User: The target is an HNH endonuclease from Listeria, a member of a family of DNA-cutting enzymes; the sequence may be one domain of it.
Target sequence: MEANLKNNDVYKVNKGKEHIGTLKKQEVRLPDVYEQPVNYTKRDRVEFNNLRKDFDNGIRKKFLKSLAADNGLVATFEKVGLSAQDIKKMEAGKVPTGYQVHHKLPLDDGGTNDFKNLVLIKNDPFHKVLTNTQKTLTKDLNVGETVKLEWPIPDGSIYPKK
The binder is an 86-residue helical miniprotein.
Starting binder sequence: QDINENADYYADLLRQFGEKYGGPYRREFNRIAERVYDGDLDPDDRLAALARAVRLAIRVNPAALREHLEDYMDEDERAEVFALAQ

Predicted structure:
Amino acid sequence: MEANLKNNDVYKVNKGKEHIGTLKKQEVRLPDVYEQPVNYTKRDRVEFNNLRKDFDNGIRKKFLKSLAADNGLVATFEKVGLSAQDIKKMEAGKVPTGYQVHHKLPLDDGGTNDFKNLVLIKNDPFHKVLTNTQKTLTKDLNVGETVKLEWPIPDGSIYPKK
Amino acid sequence: QDINENADYYADLLRQFGEKYGGPYRREFNRIAERVYDGDLDPDDRLAALARAVRLAIRVNPAALREHLEDYMDEDERAEVFALAQ
């Protein structure tokens, strides 16, 4: 699959091998996280900083508000245990305690700020397990180097799903 | 490792530290974390808020902070967090 600026398809998972990551040197199975092929190129530092600034200054807030306003997610909010107060925080563009807005393919790794590349993810243990894998996949790569990687992608806009 | 990409996670770890060890400072850890979670903060202000939380944690109990972070972070990541206090 081509993956130039169209890495926006990374969120459309092919449901196959579920990811098994590591935390505290123990295997942690991540249901609904699927390894997807990506043409990886480590992003330039200046370009990364600009994209990160855009995310921090507005896009994160817009994404959270869009989730809170999506009537189709009400059942999901209940399943994952997001309280009414958590949802009010999201309506105000604030991150619920214990969560963050994560890039499925990080900006430093060629990802975008498109909502399709964003997921509201529970920090402990899920976000750390994913970032441990991402660090391992990329640790020996240089800026400008393009390689094909199997990248763990959470399915959906909220993780875990239940 | 980009600490800005992990700032919300680090803030949550420091909030958890505050719940366990913060004593009279527990609410200050919560307030700093809520500041980091705010979507309108400039990246420099997010780092400054995170640095303030790290400095507070060191003041409260540096040994407990080190042990708390060891559960989640490798040596390089821990060094990054402690460097924020500089």
What does the site look like?

Expert: It is largely basic. Target helices present Arg52, Arg60, Lys61, Lys89, Lys128 and Lys135, with Phe48, Asp56, Asn123 and the Val95–Thr97 loop among them. The starting binder answers with acids: Glu34 pairs with Lys89, Asp40 with Lys61, Asp74 with Lys135, and Glu77 with Lys128 and Lys135. Its first helix also lies on the target, where Asp12 hydrogen-bonds to Asn123. These structures, and every verdict on binding that follows, are computed from models, not measured; whether any design really binds is unknown.

User: True or false: in the first trial, Asp12Thr + Glu34Lys + Tyr72Asp is predicted to strengthen binding to the target.

Expert: False; predicted binding gets weaker, and the parent stays. In the parent, Asp12 hydrogen-bonds to the target's Asn123, Glu34 pairs with Lys89 and hydrogen-bonds to Thr97, and Tyr72, on helix 4, lightly meets Lys24, Asp124 and Lys128. The variant's placement is too uncertain to read new contacts. A likely factor is Lys34, which would set a positive charge against Lys89, but the three replacements can't be separated.

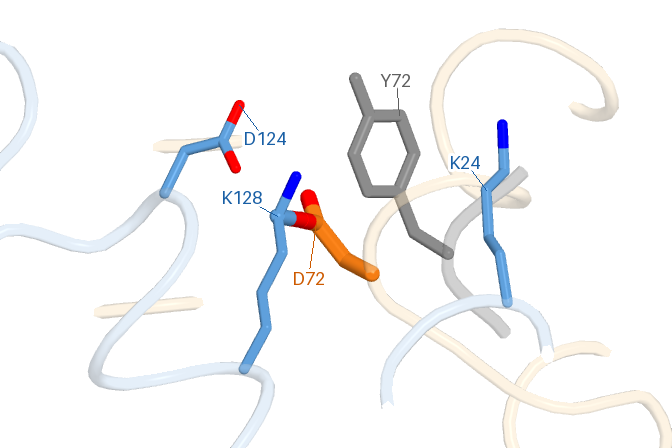
Tyr72Asp, with the old side chain gray, the new one orange, and the target's Lys24, Asp124 and Lys128 blue. Each close-up shows one of several predicted models, with close polar atoms joined by dashes; a bond that most other predictions lack is treated as absent in the text.

User: Does Glu5Arg + Gln16Met weaken or strengthen the binder's predicted grip?

Expert: Neither; the predicted grip is essentially unchanged, so the parent stays. Both residues sit on helix 1. Glu5 rests against Phe48 in the parent; Arg5 instead forms salt bridges with the target's Asp108 and Asp109, though it also comes near Lys42. Met16 gains contact with Lys128, where Gln16 only grazes Asp124. Arginine probably suits this spot because acids are within reach, but the new pairings bring no predicted gain overall.

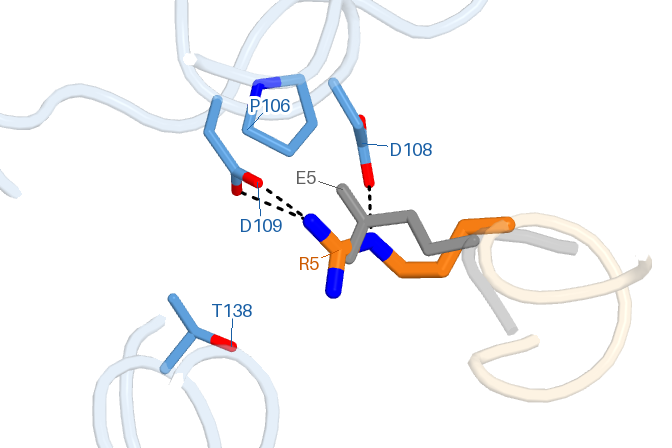
Glu5Arg near the target's Pro106, Asp108, Asp109 and Thr138, with the old binder laid onto the new pose.

User: Does Asp12Gln + Ile58Val + Ala79Arg leave predicted binding unchanged?

Expert: No, it goes down, and the parent stays. Asp12 is the only one of the three with a clear target contact, its hydrogen bond to Asn123; Ile58 and Ala79 have none. The variant's pose is not dependable enough to show what Gln12 does. Glutamine can also hydrogen-bond, so the contacts don't explain the loss.

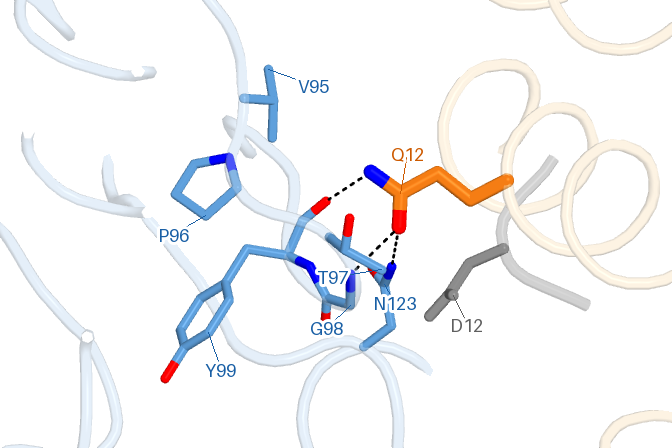
Asp12Gln near the target's Val95, Pro96, Thr97, Gly98, Tyr99 and Asn123.

User: True or false: Asn4Lys + Asn6Pro is predicted to strengthen binding.

Expert: False; predicted binding is about the same, and the parent stays. Both positions are on helix 1 and touch the target only lightly before and after: Lys4 still meets Arg52, while Pro6 moves from His127 and Thr131 to Arg52, Gln100 and Val101. The binder shifts. Asp8 gains a salt bridge with Arg60 and Glu5 a hydrogen bond to His127, but Glu5 leaves Phe48 and Tyr9 leaves Lys128. Gains and losses may simply offset each other.

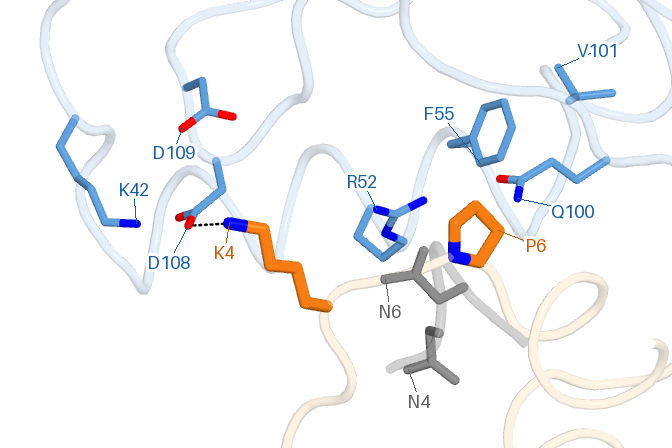
Asn6Pro and Asn4Lys near the target's Lys42, Arg52, Phe55, Gln100, Val101, Asp108 and Asp109, with the old binder laid onto the new pose.

User: Would Asp8Gly + Arg15Met + Tyr37Leu weaken or strengthen the predicted grip?

Expert: Weaken it; the parent stays. In the parent, Asp8 lies against the target's Gln100, Arg15 against Thr97, and Tyr37, on helix 2, against Val95. No reliable pose shows what replaces them. Glycine has no side chain to fill Asp8's place, which may contribute, but the trial can't divide the blame.

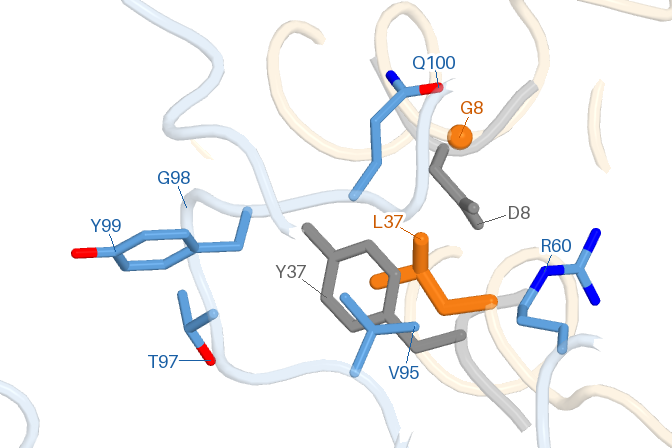
Tyr37Leu and Asp8Gly near the target's Arg60, Val95, Thr97, Gly98, Tyr99 and Gln100.

User: Does Asp12Val + Leu41Gln + Arg46Leu leave predicted binding unchanged?

Expert: No, it drops by a large margin, and the parent stays. Asp12 holds Asn123 by a hydrogen bond, Leu41 grazes Asp56, and Arg46, on helix 3, sits near the target's Arg52 and Arg60 despite the like charge. The variant's contacts can't be read with confidence. Valine's side chain cannot hydrogen-bond to Asn123, one plausible part of the loss.

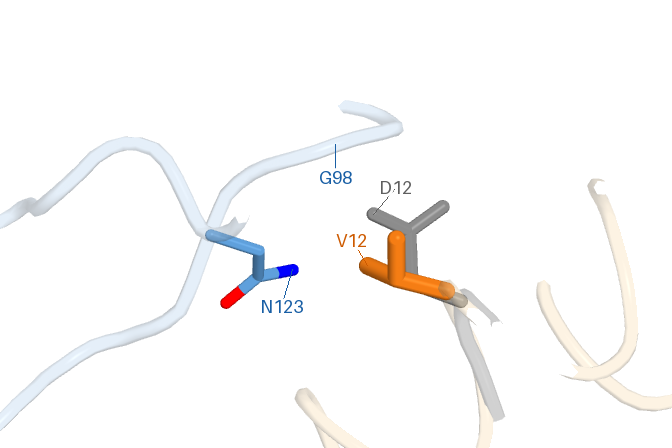
Asp12Val near the target's Gly98 and Asn123, with the variant laid onto the earlier design's pose.

User: True or false: Glu34Tyr + Asp71Leu is predicted to strengthen binding.

Expert: False; predicted binding gets weaker, and the parent stays. Glu34 pairs with Lys89 and hydrogen-bonds to Thr97, while Asp71, on helix 4, lies against Lys24. The model gives no trustworthy pose for the pair. Both replacements remove a negative charge beside a target lysine, which probably hurts, though either could matter more.

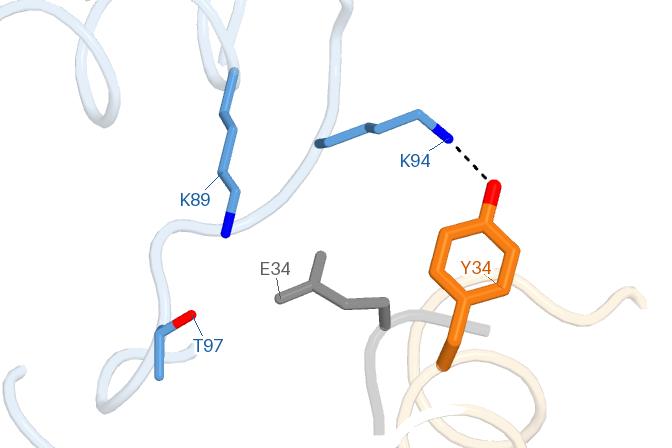
Glu34Tyr near the target's Lys89, Lys94 and Thr97.

User: Would Tyr9Ile, by itself, weaken or strengthen the predicted grip?

Expert: Neither; it is essentially unchanged, and the parent stays. Tyr9, on helix 1, touches the target's Asn123, His127 and Lys128; Ile9 keeps only His127. Because this replacement stands alone, it suggests that the tyrosine ring is not essential here, and that a nonpolar side chain against His127 can suffice.

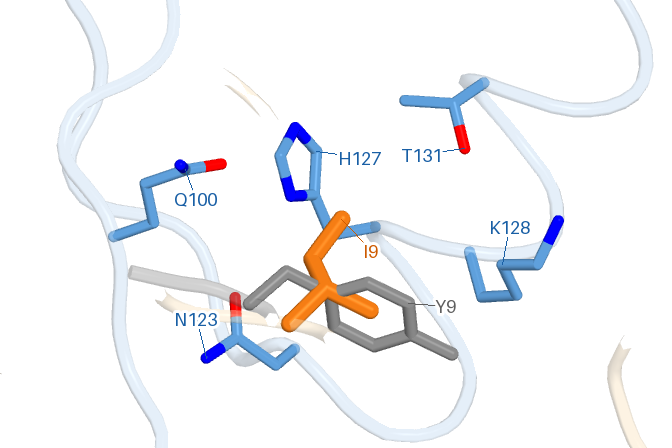
Tyr9Ile near the target's Gln100, Asn123, His127, Lys128 and Thr131.

User: Does Arg15Asp + Glu77His leave predicted binding unchanged?

Expert: No, it falls far, and the parent stays. Arg15 lies against Thr97, and Glu77, on helix 5, forms salt bridges with the target's Lys128 and Lys135. No new contacts can be read reliably. Histidine lacks glutamate's negative charge, so losing those salt bridges is a reasonable suspect, but Arg15Asp may share the cost.

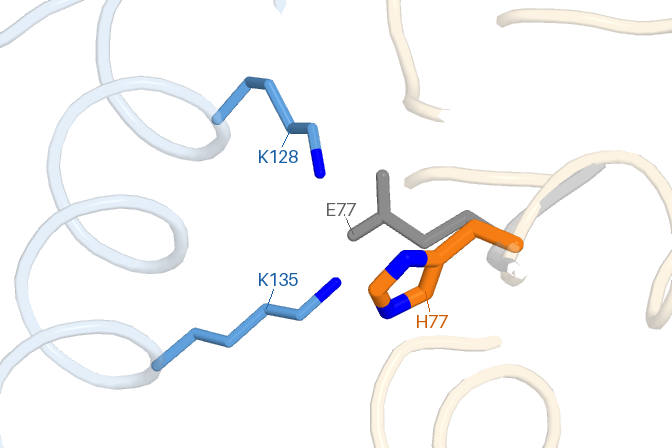
Glu77His near the target's Lys128 and Lys135, with the variant laid onto the earlier design's pose.

User: True or false: Asp74Phe is predicted to strengthen binding.

Expert: False; predicted binding is about the same, and the parent stays. Asp74, in a loop, pairs with the target's Lys135. Phe74 gives up that salt bridge and lies against Asn132 and Lys135 instead. Glu77 also loses its salt bridge with Lys135, while Asp76 gains one, so the charge pairing is partly replaced by a neighbor.

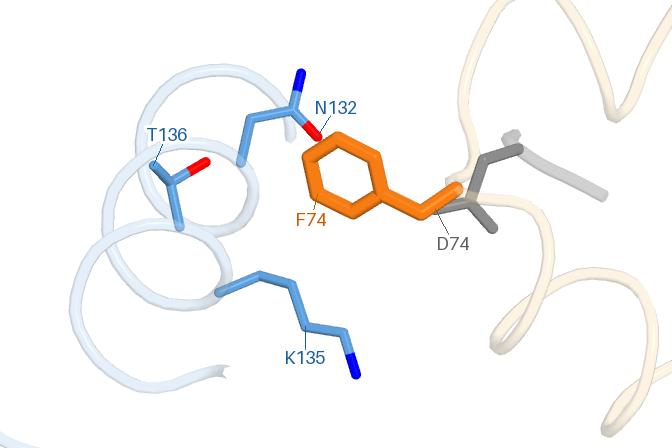
Asp74Phe near the target's Asn132, Lys135 and Thr136.

User: Would Pro43Ser weaken or strengthen the predicted grip?

Expert: Strengthen it, by a large margin; Pro43Ser is carried forward in the new parent. Pro43, on helix 3, only brushes the target's Asp56, whereas Ser43 hydrogen-bonds to it and sits closely against it. Elsewhere, Asp8 gains a salt bridge with Arg60, and Tyr37 a backbone-to-backbone hydrogen bond with Val95. Serine's small polar side chain probably suits Asp56 better than proline's nonpolar ring.

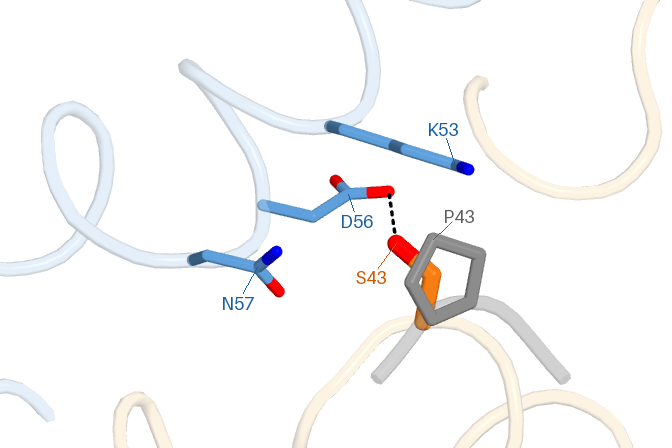
Pro43Ser near the target's Lys53, Asp56 and Asn57.

User: Does Asn6Glu + Arg46Trp leave predicted binding unchanged?

Expert: No, it goes down sharply, and the parent stays. Glu6 gains a salt bridge with the target's Lys135, where Asn6 makes only light contacts. Trp46 leaves Arg60 and just skims Asp56. The binder shifts, and Asp8 loses Val95. A new salt bridge and less like-charge crowding might look favorable, so the contacts don't account for so large a fall.

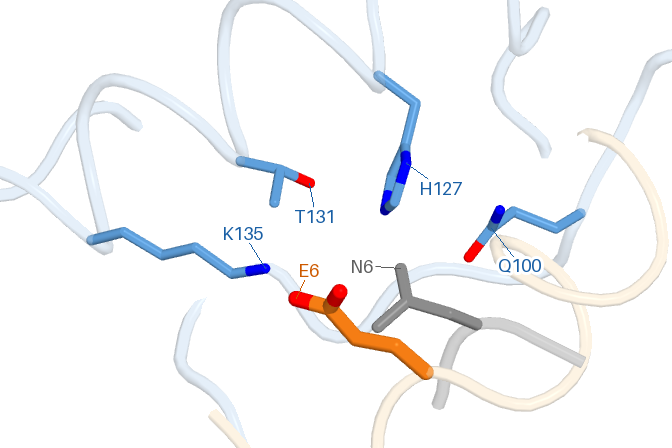
Asn6Glu near the target's Gln100, His127, Thr131 and Lys135.

User: True or false: Leu41Lys + Arg46Met + Asp76Glu is predicted to strengthen binding.

Expert: False; predicted binding gets much weaker, and the parent stays. Glu76 gains a salt bridge with Lys135, but Lys41 and Met46 make only slight contacts around Asp56 and Arg60. Asp8 loses its salt bridge with Arg60, and Gly39 its backbone hydrogen bond with Gly93. Lys41 adds positive charge near Arg60, which may hurt, though its share is unknown.

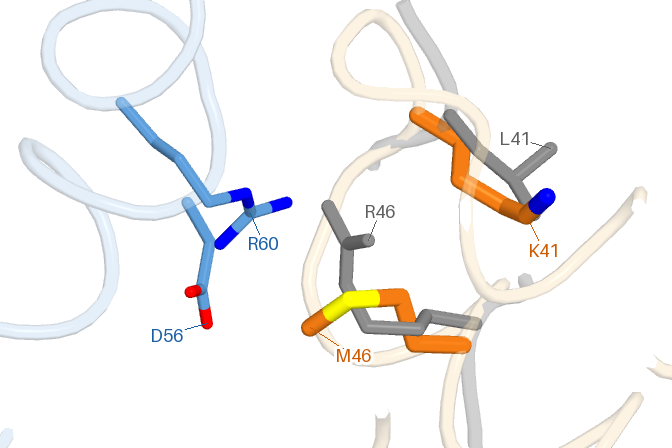
Arg46Met and Leu41Lys near the target's Asp56 and Arg60.

User: Would Asn4Tyr + Tyr9Gln weaken or strengthen the predicted grip?

Expert: Strengthen it; both replacements join Pro43Ser in the new parent. Tyr4 settles against the target's Arg52, which Asn4 only grazes. Gln9 keeps Tyr9's contacts with Asn123 and Lys128 and adds a hydrogen bond to His127. Asp8's salt bridge with Arg60 is lost. Tyrosine's larger aromatic surface probably helps beside Arg52, but the trial doesn't show which replacement matters more.

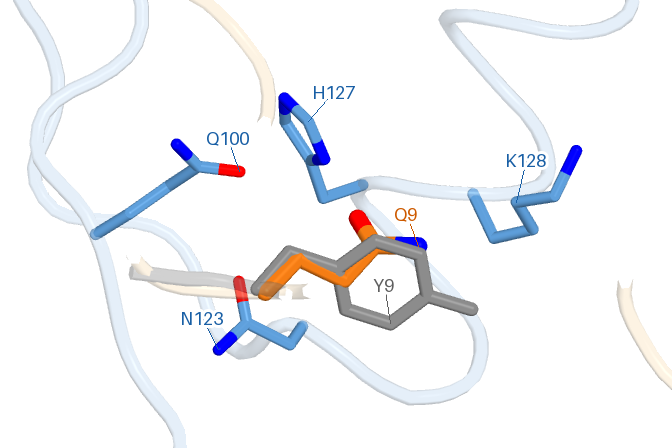
Tyr9Gln near the target's Gln100, Asn123, His127 and Lys128.

User: Does Tyr4Asp + Asp38Lys + Ser43Asn leave predicted binding unchanged?

Expert: No, it goes down by a wide margin, and the parent stays. Tyr4's side-chain contact with Arg52 gives way to a hydrogen bond from Asp4's backbone. Lys38 just reaches Arg60, and Asn43 only brushes Asp56, without Ser43's hydrogen bond. That lost bond is a likely contributor, but the three replacements come together.

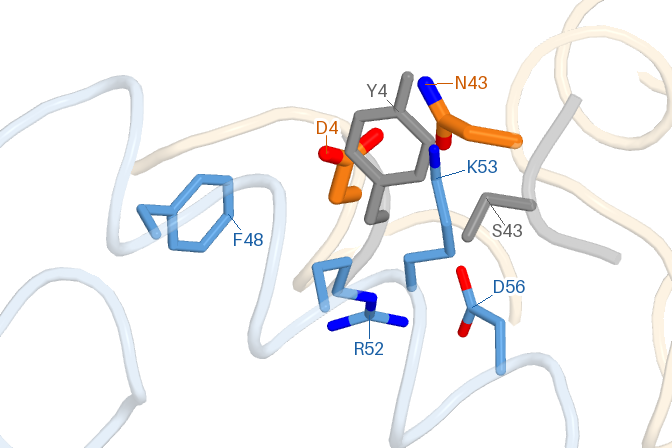
Ser43Asn and Tyr4Asp near the target's Phe48, Arg52, Lys53 and Asp56.

User: True or false: Glu80Ala is predicted to strengthen binding.

Expert: False; predicted binding is essentially unchanged, and the parent stays. Position 80, on helix 5, has no lasting contact with the target before or after, which fits the flat result.

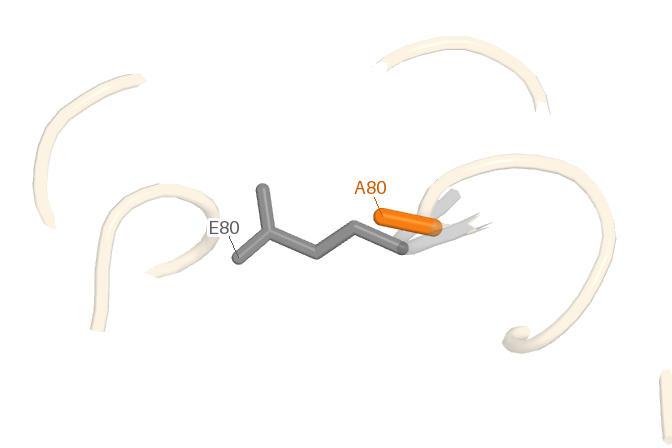
Glu80Ala, with no target residue close enough to be drawn.

User: Would Ala7Ile + Tyr25Glu + Glu67Ala weaken or strengthen the predicted grip?

Expert: Strengthen it; all three are carried forward. None of these residues, on helices 1, 2 and 4, touches the target before or after. Elsewhere, the binder's Asp2 gains a salt bridge with Arg45, while Asp8 loses Val95. The direct contacts don't explain the gain, and no single replacement can be credited.

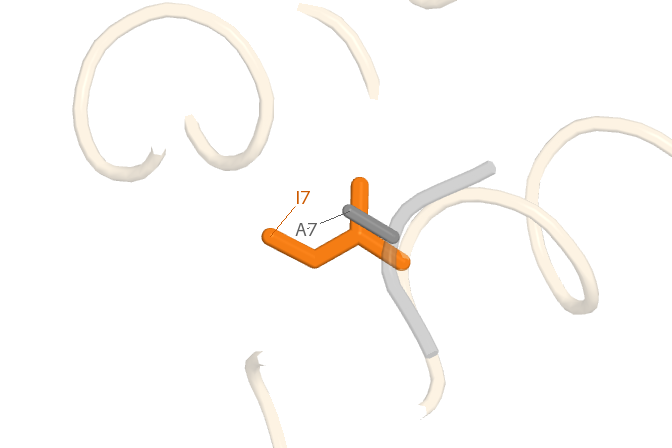
Ala7Ile, with no target residue close enough to be drawn.

User: Does Tyr4Val + Glu5Met + Asp42Leu leave predicted binding unchanged?

Expert: No, it falls heavily, and the parent stays. Tyr4 touches Phe48 and Arg52; Val4 keeps only Arg52. Glu5 hydrogen-bonds to His102 and rests on Pro106, whereas Met5 turns to Phe48. Leu42 trades Asp56 for Asn57. Losing Glu5's polar link to His102 may contribute, but the effects can't be separated.

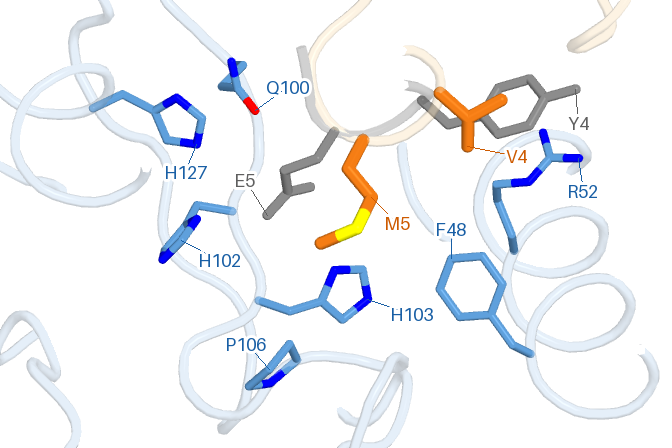
Glu5Met and Tyr4Val near the target's Phe48, Arg52, Gln100, His102, His103, Pro106 and His127.

User: Which design is best overall, then?

Expert: The last parent, carrying Asn4Tyr, Ala7Ile, Tyr9Gln, Tyr25Glu, Pro43Ser and Glu67Ala. It is predicted to bind far better than the start.
Final binder sequence: QDIYENIDQYADLLRQFGEKYGGPERREFNRIAERVYDGDLDSDDRLAALARAVRLAIRVNPAALRAHLEDYMDEDERAEVFALAQ

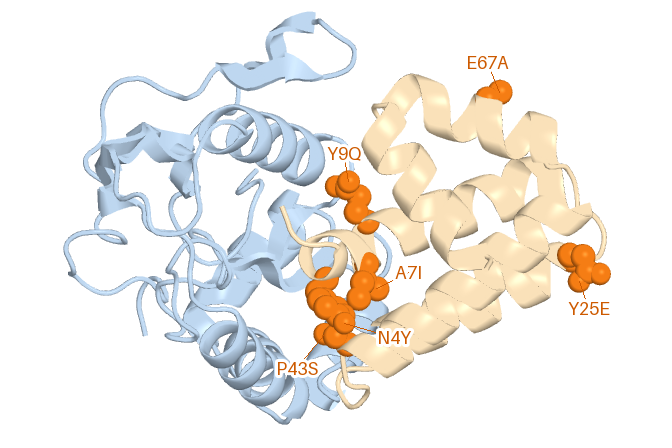
The whole final complex, with the target pale blue, the binder pale orange, and the side chains that differ from the start as orange spheres.

User: What does this target want from a binder?

Expert: The predictions favor acids facing its basic patches: Glu34 at Lys89, Asp40 at Lys61, Asp74 at Lys135 and Glu77 at Lys128. Replacing Glu34 or Glu77 always accompanies a loss, though never alone; Asp74 is more forgiving, since phenylalanine is tolerated there.

The clearest single lesson is position 43, where a small polar serine bonded to Asp56 is favored over proline. Position 4 seems to favor a tyrosine against Phe48 and Arg52, and position 9 a glutamine reaching His127, though those two arrive together and isoleucine at 9 costs the starting design little. Asp12 is best kept: threonine, glutamine and valine all appear in weaker variants, always in company. The same caution covers Arg46, even though it sits near Arg60.

What to avoid is added positive charge beside the target's lysines and arginines, unless acids are also in reach, as for Arg5 near Asp108 and Asp109. A new salt bridge is no guarantee either: Glu6 and Glu76 each gain one in variants predicted to be much weaker. And positions away from the interface still deserve attention, because one predicted gain comes entirely from replacements that never touch the target.